The target was a DUF7793 domain-containing protein from Thalassotalea, possibly a single domain of it.

Target sequence: MIQNQHGCVHIECQGNIIIATLTGAFNDLGANTYAQGVEKVVESFHENKYAILVDNTKLEGGTPEAYQIVEQHNQWLNSTSLVAKAFVVRSEVTTNLIKSLSPSVNQQTTKSFNEKSEAMKWLQTLLK

Starting nanobody, numbered sequentially along the chain: QVQLVESGGRLVQTGGSLRLSCAASGDTLNNYLVGWFRQAPGKEREFVAAIRWYLGLTYYADSVAGRFTISRDNAKNTVALQMNSLKPEDTAIYYCAALRGTVNRKDADYWGQGTQVTVSS

Co-folded model of the target and the binder:
């Protein structure tokens, strides 16, 4: 069975900070696009320390299958040189749900922010 | 734990093709990169190709890009390396490997026993 991707992913880098913007509701195909996009960038850093900013301000949720992919992605990240992950959210409820559905996030250094600029400052400080 | 068993290595002529296979057993490979490293006599072991098991994302060394294709068969729990346009420089022992993290790591978490590929001129 072939299904259409749900959820929109935009990925960019500023130095060693990966900035992922997630929009809409995600199915497994959308989550896989997100995970593959981030993992490809991580590979390009060649074991150098890096950080991730995930902009979830327009995230509308995901299917159980999408969160399974996110959990496998986070297990992989925990074997890399990830220093910290910042969540940009409108509510900590979003972050708490993500941590509940992907327990491997709890092994990461994470913090939630209402503003992208403050998240960037925090990550830049930790990368020094 | 993961066990990896390679097969398919043999002697081929320059310009030939060869398919290597790696059978995996044990724990799930979902959070692993699975792929191939090779070691020629007197040289350090080098990365060849890998696939991110559950995502399907592939990686290739520059020296083999466009000539080799890595694939997986989820039903048979195998990884295959299709090697085309073989050159004498491809002569090596090819090791199947499973690793977490990036392919730039010096070591994998699990290694196969190796299979010899020899490309004659």

All structures and effects on binding come from structure prediction and are best read as informed estimates, since none was measured.

The first candidate carried V103A in the binder's CDR3, and the predicted effect was strongly negative. V103 had packed against target E43 and hydrogen-bonded to it through the backbone, whereas the alanine variant could not be placed reliably on the target. Alanine can make the same backbone bond, so the two lost methyl groups were probably needed to hold the loop against E43.

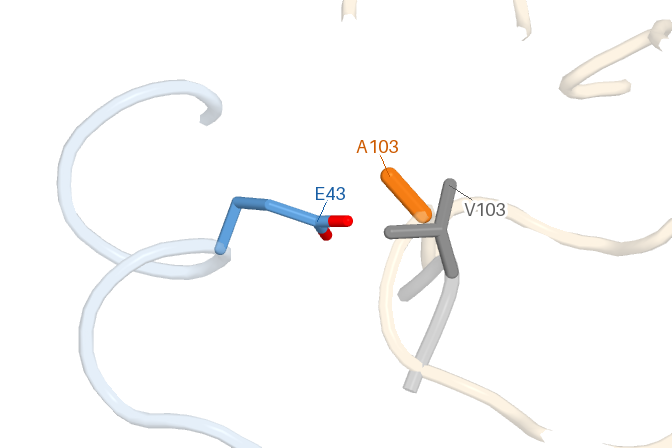
V103A laid onto the parent's pose beside target E43, with the old side chain in gray, the new one in orange and target residues in blue. These views use one predicted model apiece and draw its polar contacts as dashes; the text goes by what most predictions agree on, which may be fewer bonds.

V103I, at the same position, had a positive predicted effect. Isoleucine kept both the backbone hydrogen bond and the packing against target E43, although binder T102 lost its contact with target V42. No new partner appeared, but the extra carbon may have covered the aliphatic part of E43 more fully. This candidate became the parent sequence.

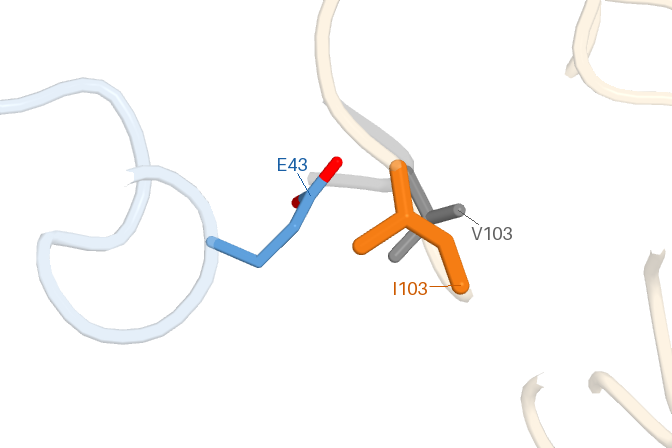
V103I shown with target E43.

For R100E in CDR3, the predicted effect was strongly negative. The arginine had only grazed target S79, and the glutamate made no stable contact. Elsewhere, binder N30 gained packing against target Q72, but binder L55 and T102 lost their packing against target E39 and E43, respectively. Reversing the charge near a surface bearing several glutamates may have shifted the binder.

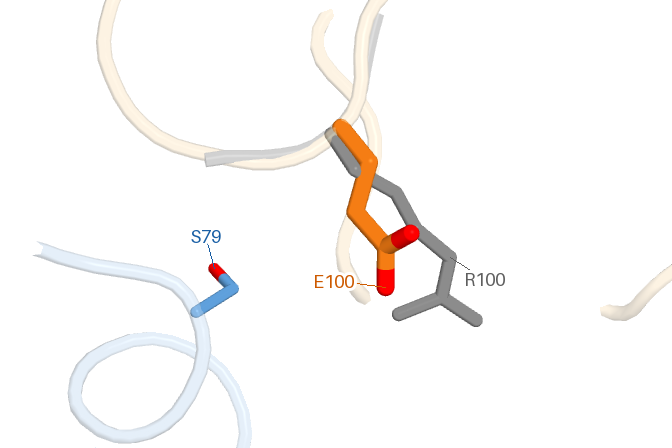
R100E shown with target S79.

The CDR3 mutation T102V was predicted to be essentially neutral. Threonine had packed against target E43 and T80, while valine made only light contact with target V42, H46, W76 and T80. The two side chains have nearly the same shape, which suggested that the hydroxyl group was dispensable. The parent sequence was retained.

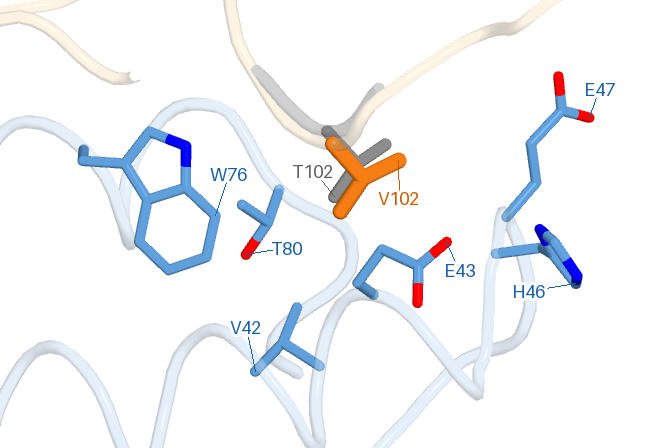
T102V shown with target V42, E43, H46, E47, W76 and T80.

In CDR2, L57I produced a negative predicted effect. Like leucine, isoleucine packed against target Q36, E39 and K40, and binder T58 gained a backbone hydrogen bond to K40. However, binder L55 lost its backbone hydrogen bond to target N32 and its packing against Q36 and E39. Moving the side-chain branch closer to the backbone may have altered how the loop lay along this target helix.

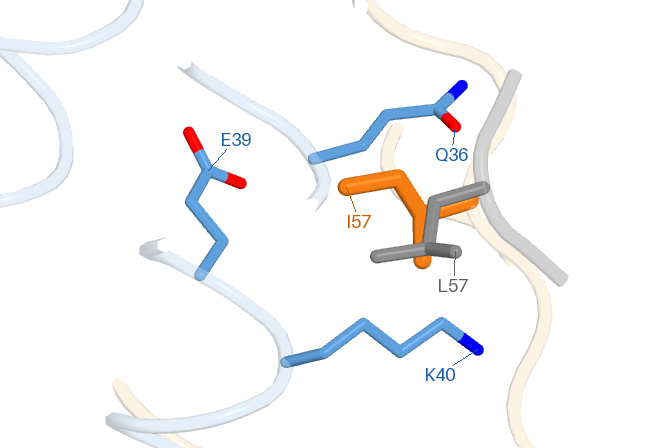
L57I shown with target Q36, E39 and K40.

The next candidate, Y54M in CDR2, had a large negative predicted effect. Tyrosine had packed against target Q72 and H73 and formed a hydrogen bond with H73. With methionine, no dependable binding orientation emerged. A flexible, nonpolar chain presumably could not replace a rigid ring tipped with a hydroxyl group.

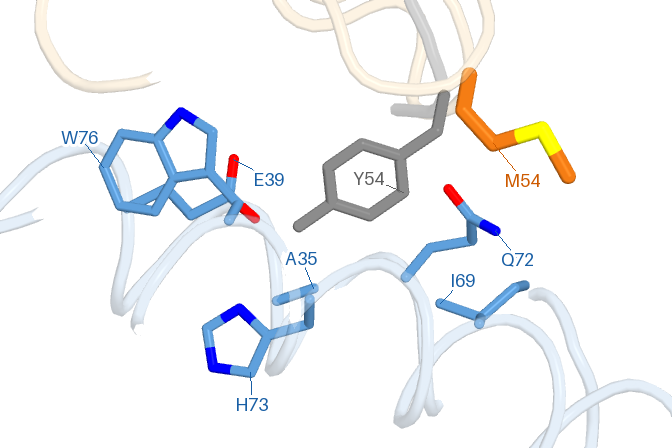
Y54M shown with target A35, E39, I69, Q72, H73 and W76.

With G101M in CDR3, the predicted effect was sharply negative. The glycine backbone had been hydrogen-bonded to target W76, and the methionine variant gave no trustworthy arrangement of the complex. That close backbone approach may have left no room for a side chain.

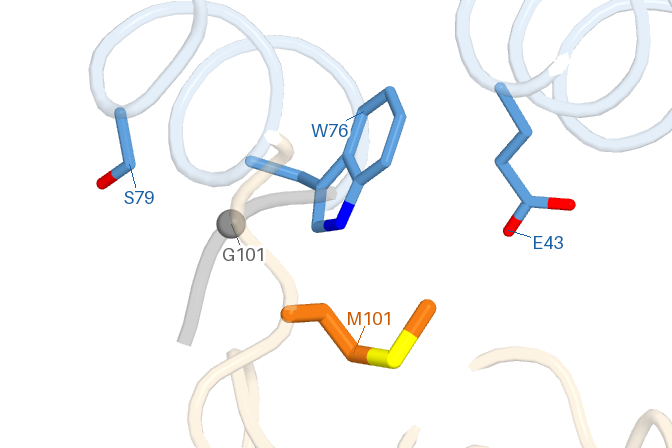
G101M shown with target E43, W76 and S79.

G101A was also predicted to have a strongly negative effect. Alanine added only a methyl group where glycine had bonded to target W76, yet the binder's placement again became uncertain. Either the space was extremely tight, or the loop needed a backbone conformation that only glycine adopts easily.

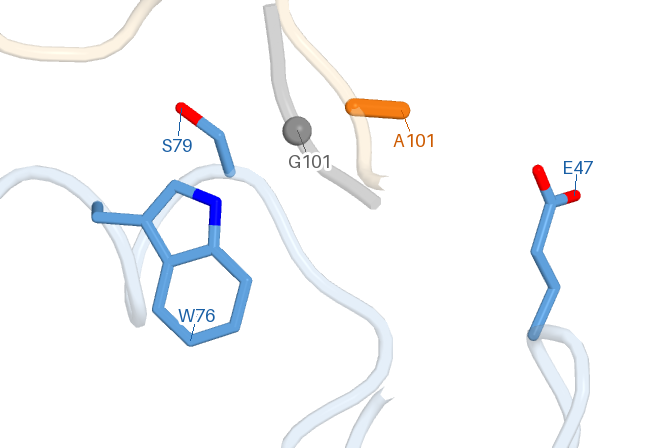
G101A laid onto the parent's pose, with target E47, W76 and S79.

Returning to position 102, T102N gave a large negative predicted effect. Threonine's packing against target E43 and T80 had no clear counterpart, because the variant could not be docked with confidence. Since valine had been tolerated, the position appeared to favor a compact side chain branched at the β-carbon. Asparagine is polar like threonine but lacks that shape.

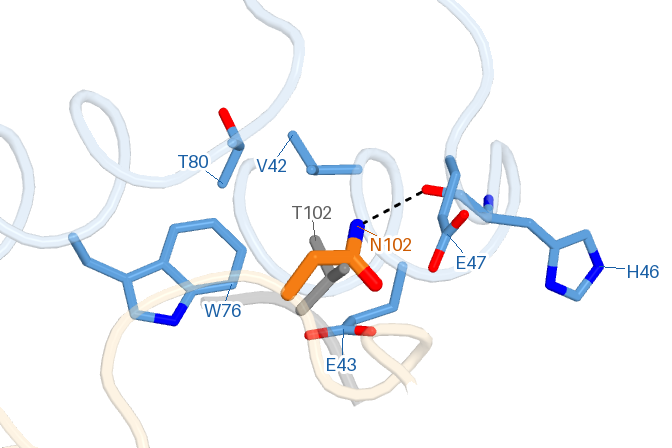
T102N shown with target V42, E43, H46, E47, W76 and T80.

The predicted effect of L57Q in CDR2 was negative. Leucine had rested against target Q36, E39 and K40, whereas glutamine only brushed Q36. Binder L55 also lost its backbone hydrogen bond to target N32. Although all three of leucine's partners are polar, their side chains have aliphatic stems, which a hydrophobic residue probably covered better.

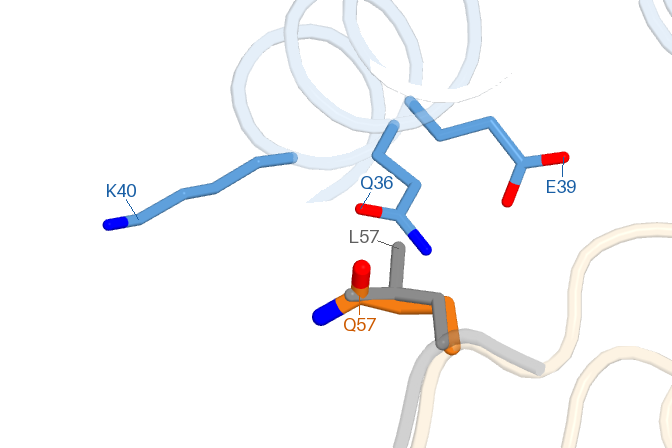
L57Q shown with target Q36, E39 and K40.

L57P followed, with a strongly negative predicted effect. In place of leucine's packing against target Q36, E39 and K40, the proline variant showed no well-defined binding mode. Proline has a shorter reach, lacks a backbone NH and restricts the main chain, so it may have distorted CDR2 as well as removing contacts.

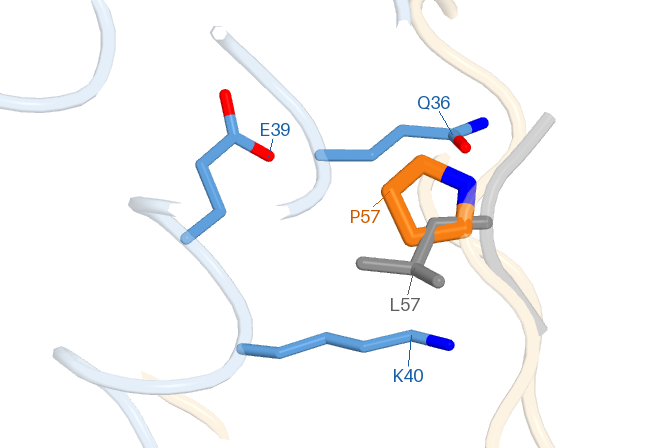
L57P shown with target Q36, E39 and K40.

Nearby in CDR2, Y59E was strongly negative in its predicted effect. Tyrosine had hydrogen-bonded to target E39 and packed against target E43, and the glutamate variant could not be positioned reliably. The mutation removed a ring and a hydrogen-bond donor while introducing a negative charge next to two acidic residues, making repulsion a likely contributor.

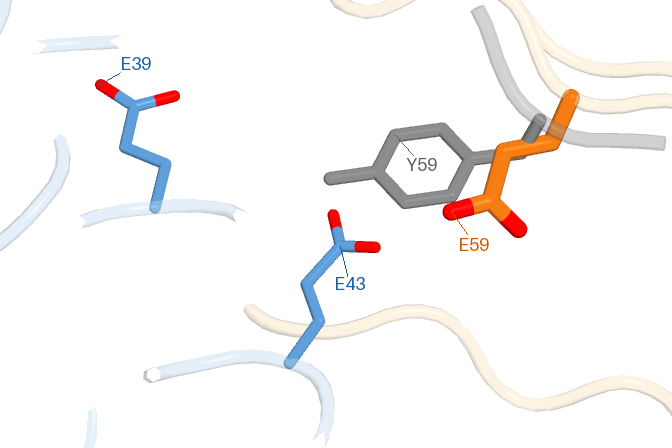
Y59E shown with target E39 and E43.

The CDR2 mutation L55V had a negative predicted effect. Leucine had made backbone hydrogen bonds to target N32 and Q36 and had packed against target A35, Q36 and E39. Valine kept only the bond and the packing with Q36. Being shorter and branched nearer the backbone, it apparently could not span the same stretch of helix.

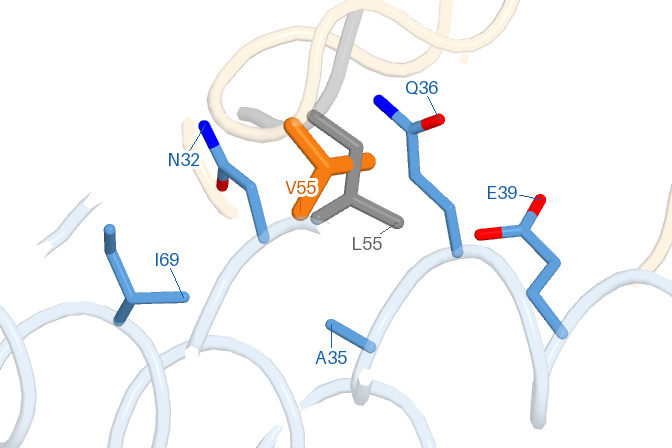
L55V shown with target N32, A35, Q36, E39 and I69.

For the candidate carrying Y54T, the predicted effect was again negative, and large. Tyrosine's packing against target Q72 and H73 and its hydrogen bond to H73 gave way to an uncertain complex. Threonine has a hydroxyl group but holds it close to the backbone. Together with the methionine result, this suggested that neither hydrophobic bulk nor a hydroxyl alone could stand in for tyrosine.

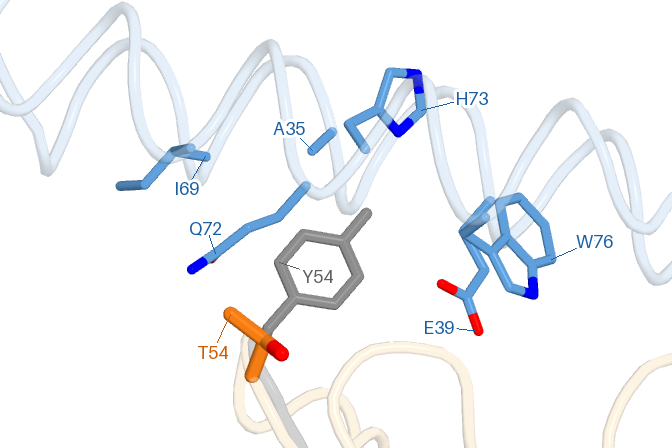
Y54T laid onto the parent's pose, with target A35, E39, I69, Q72, H73 and W76.

G101T likewise had a strongly negative predicted effect. The parent's backbone hydrogen bond to target W76 could not be confirmed, as no convincing complex was obtained. Long, small and polar side chains had now given the same result at this position, consistent with a need for glycine itself.

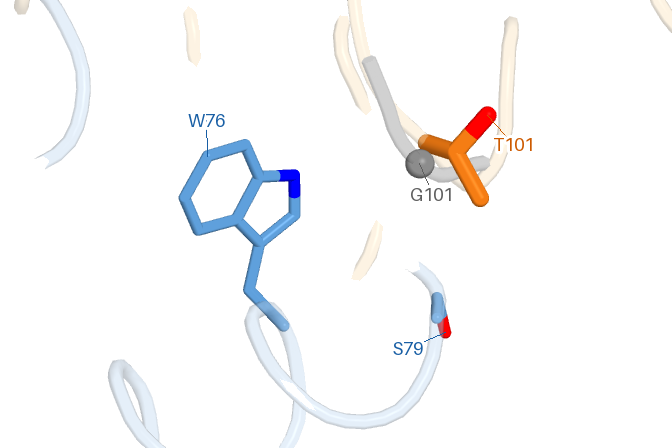
G101T laid onto the parent's pose, with target W76 and S79.

With L55N in CDR2, the predicted effect was positive. Asparagine preserved leucine's backbone hydrogen bonds to target N32 and Q36 and its packing against Q36. It gave up packing against target A35 and E39 but formed a hydrogen bond to E39, while binder Y54 gained packing against A35. Unlike valine, asparagine branches at the same carbon as leucine, so it plausibly kept the fit while offering a donor to the carboxylate. This candidate, which also carried V103I, became the parent sequence.

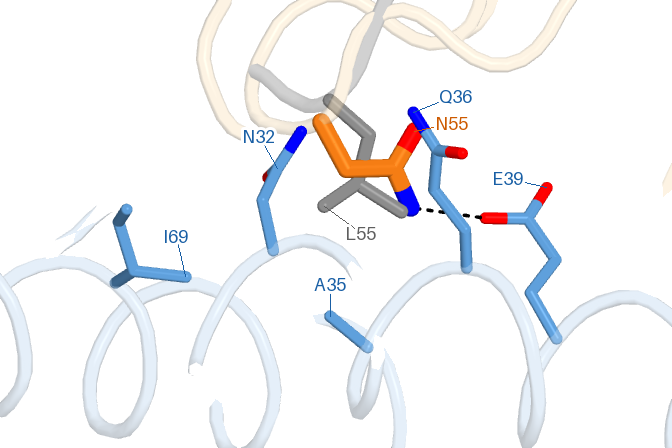
L55N shown with target N32, A35, Q36, E39 and I69.

L57I was then tested on the new parent sequence, and its predicted effect remained negative. Both leucine and isoleucine packed against target Q36, E39 and K40, and this time no contacts changed elsewhere. The contacts therefore did not explain the result, and the earlier losses at binder L55 were unlikely to be the whole cause.

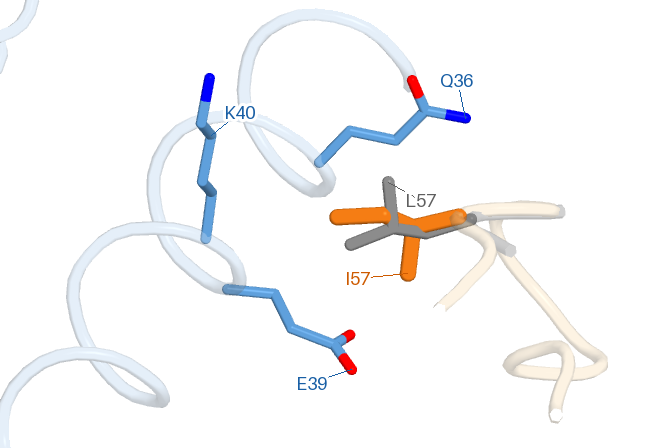
L57I shown with target Q36, E39 and K40.

The best design overall combined V103I and L55N. It was predicted to be far better than the starting nanobody, with moderate confidence in the modelled interface.

Final sequence: QVQLVESGGRLVQTGGSLRLSCAASGDTLNNYLVGWFRQAPGKEREFVAAIRWYNGLTYYADSVAGRFTISRDNAKNTVALQMNSLKPEDTAIYYCAALRGTINRKDADYWGQGTQVTVSS

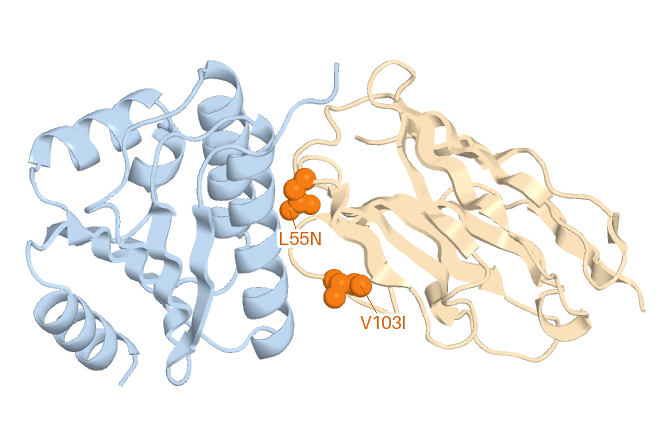
The final complex, with the target in pale blue, the binder in pale orange and the side chains that differ from the start as orange spheres.

Overall, the predictions favored a binder that used CDR2 and CDR3 to engage a largely helical, acidic surface around target E39, E43 and W76. In CDR2, they favored tyrosine at 54 against target A35, Q72 and H73, an asparagine donor at 55 and a tyrosine donor at 59 for target E39, and leucine at 57 across target Q36, E39 and K40. Binder R52, which was never mutated, formed salt bridges with target E39 and E43 and packed against W76. In CDR3, they favored glycine at 101 for the backbone bond to target W76, a small β-branched residue at 102, where threonine also hydrogen-bonded to target E47 in the final design, and a sizeable hydrophobic residue at 103 against target E43, with isoleucine preferred to valine. They disfavored glutamate at binder positions 59 and 100, any side chain tested at 101, loss of the ring at 54, valine at 55, asparagine at 102, alanine at 103, and isoleucine, glutamine or proline at 57.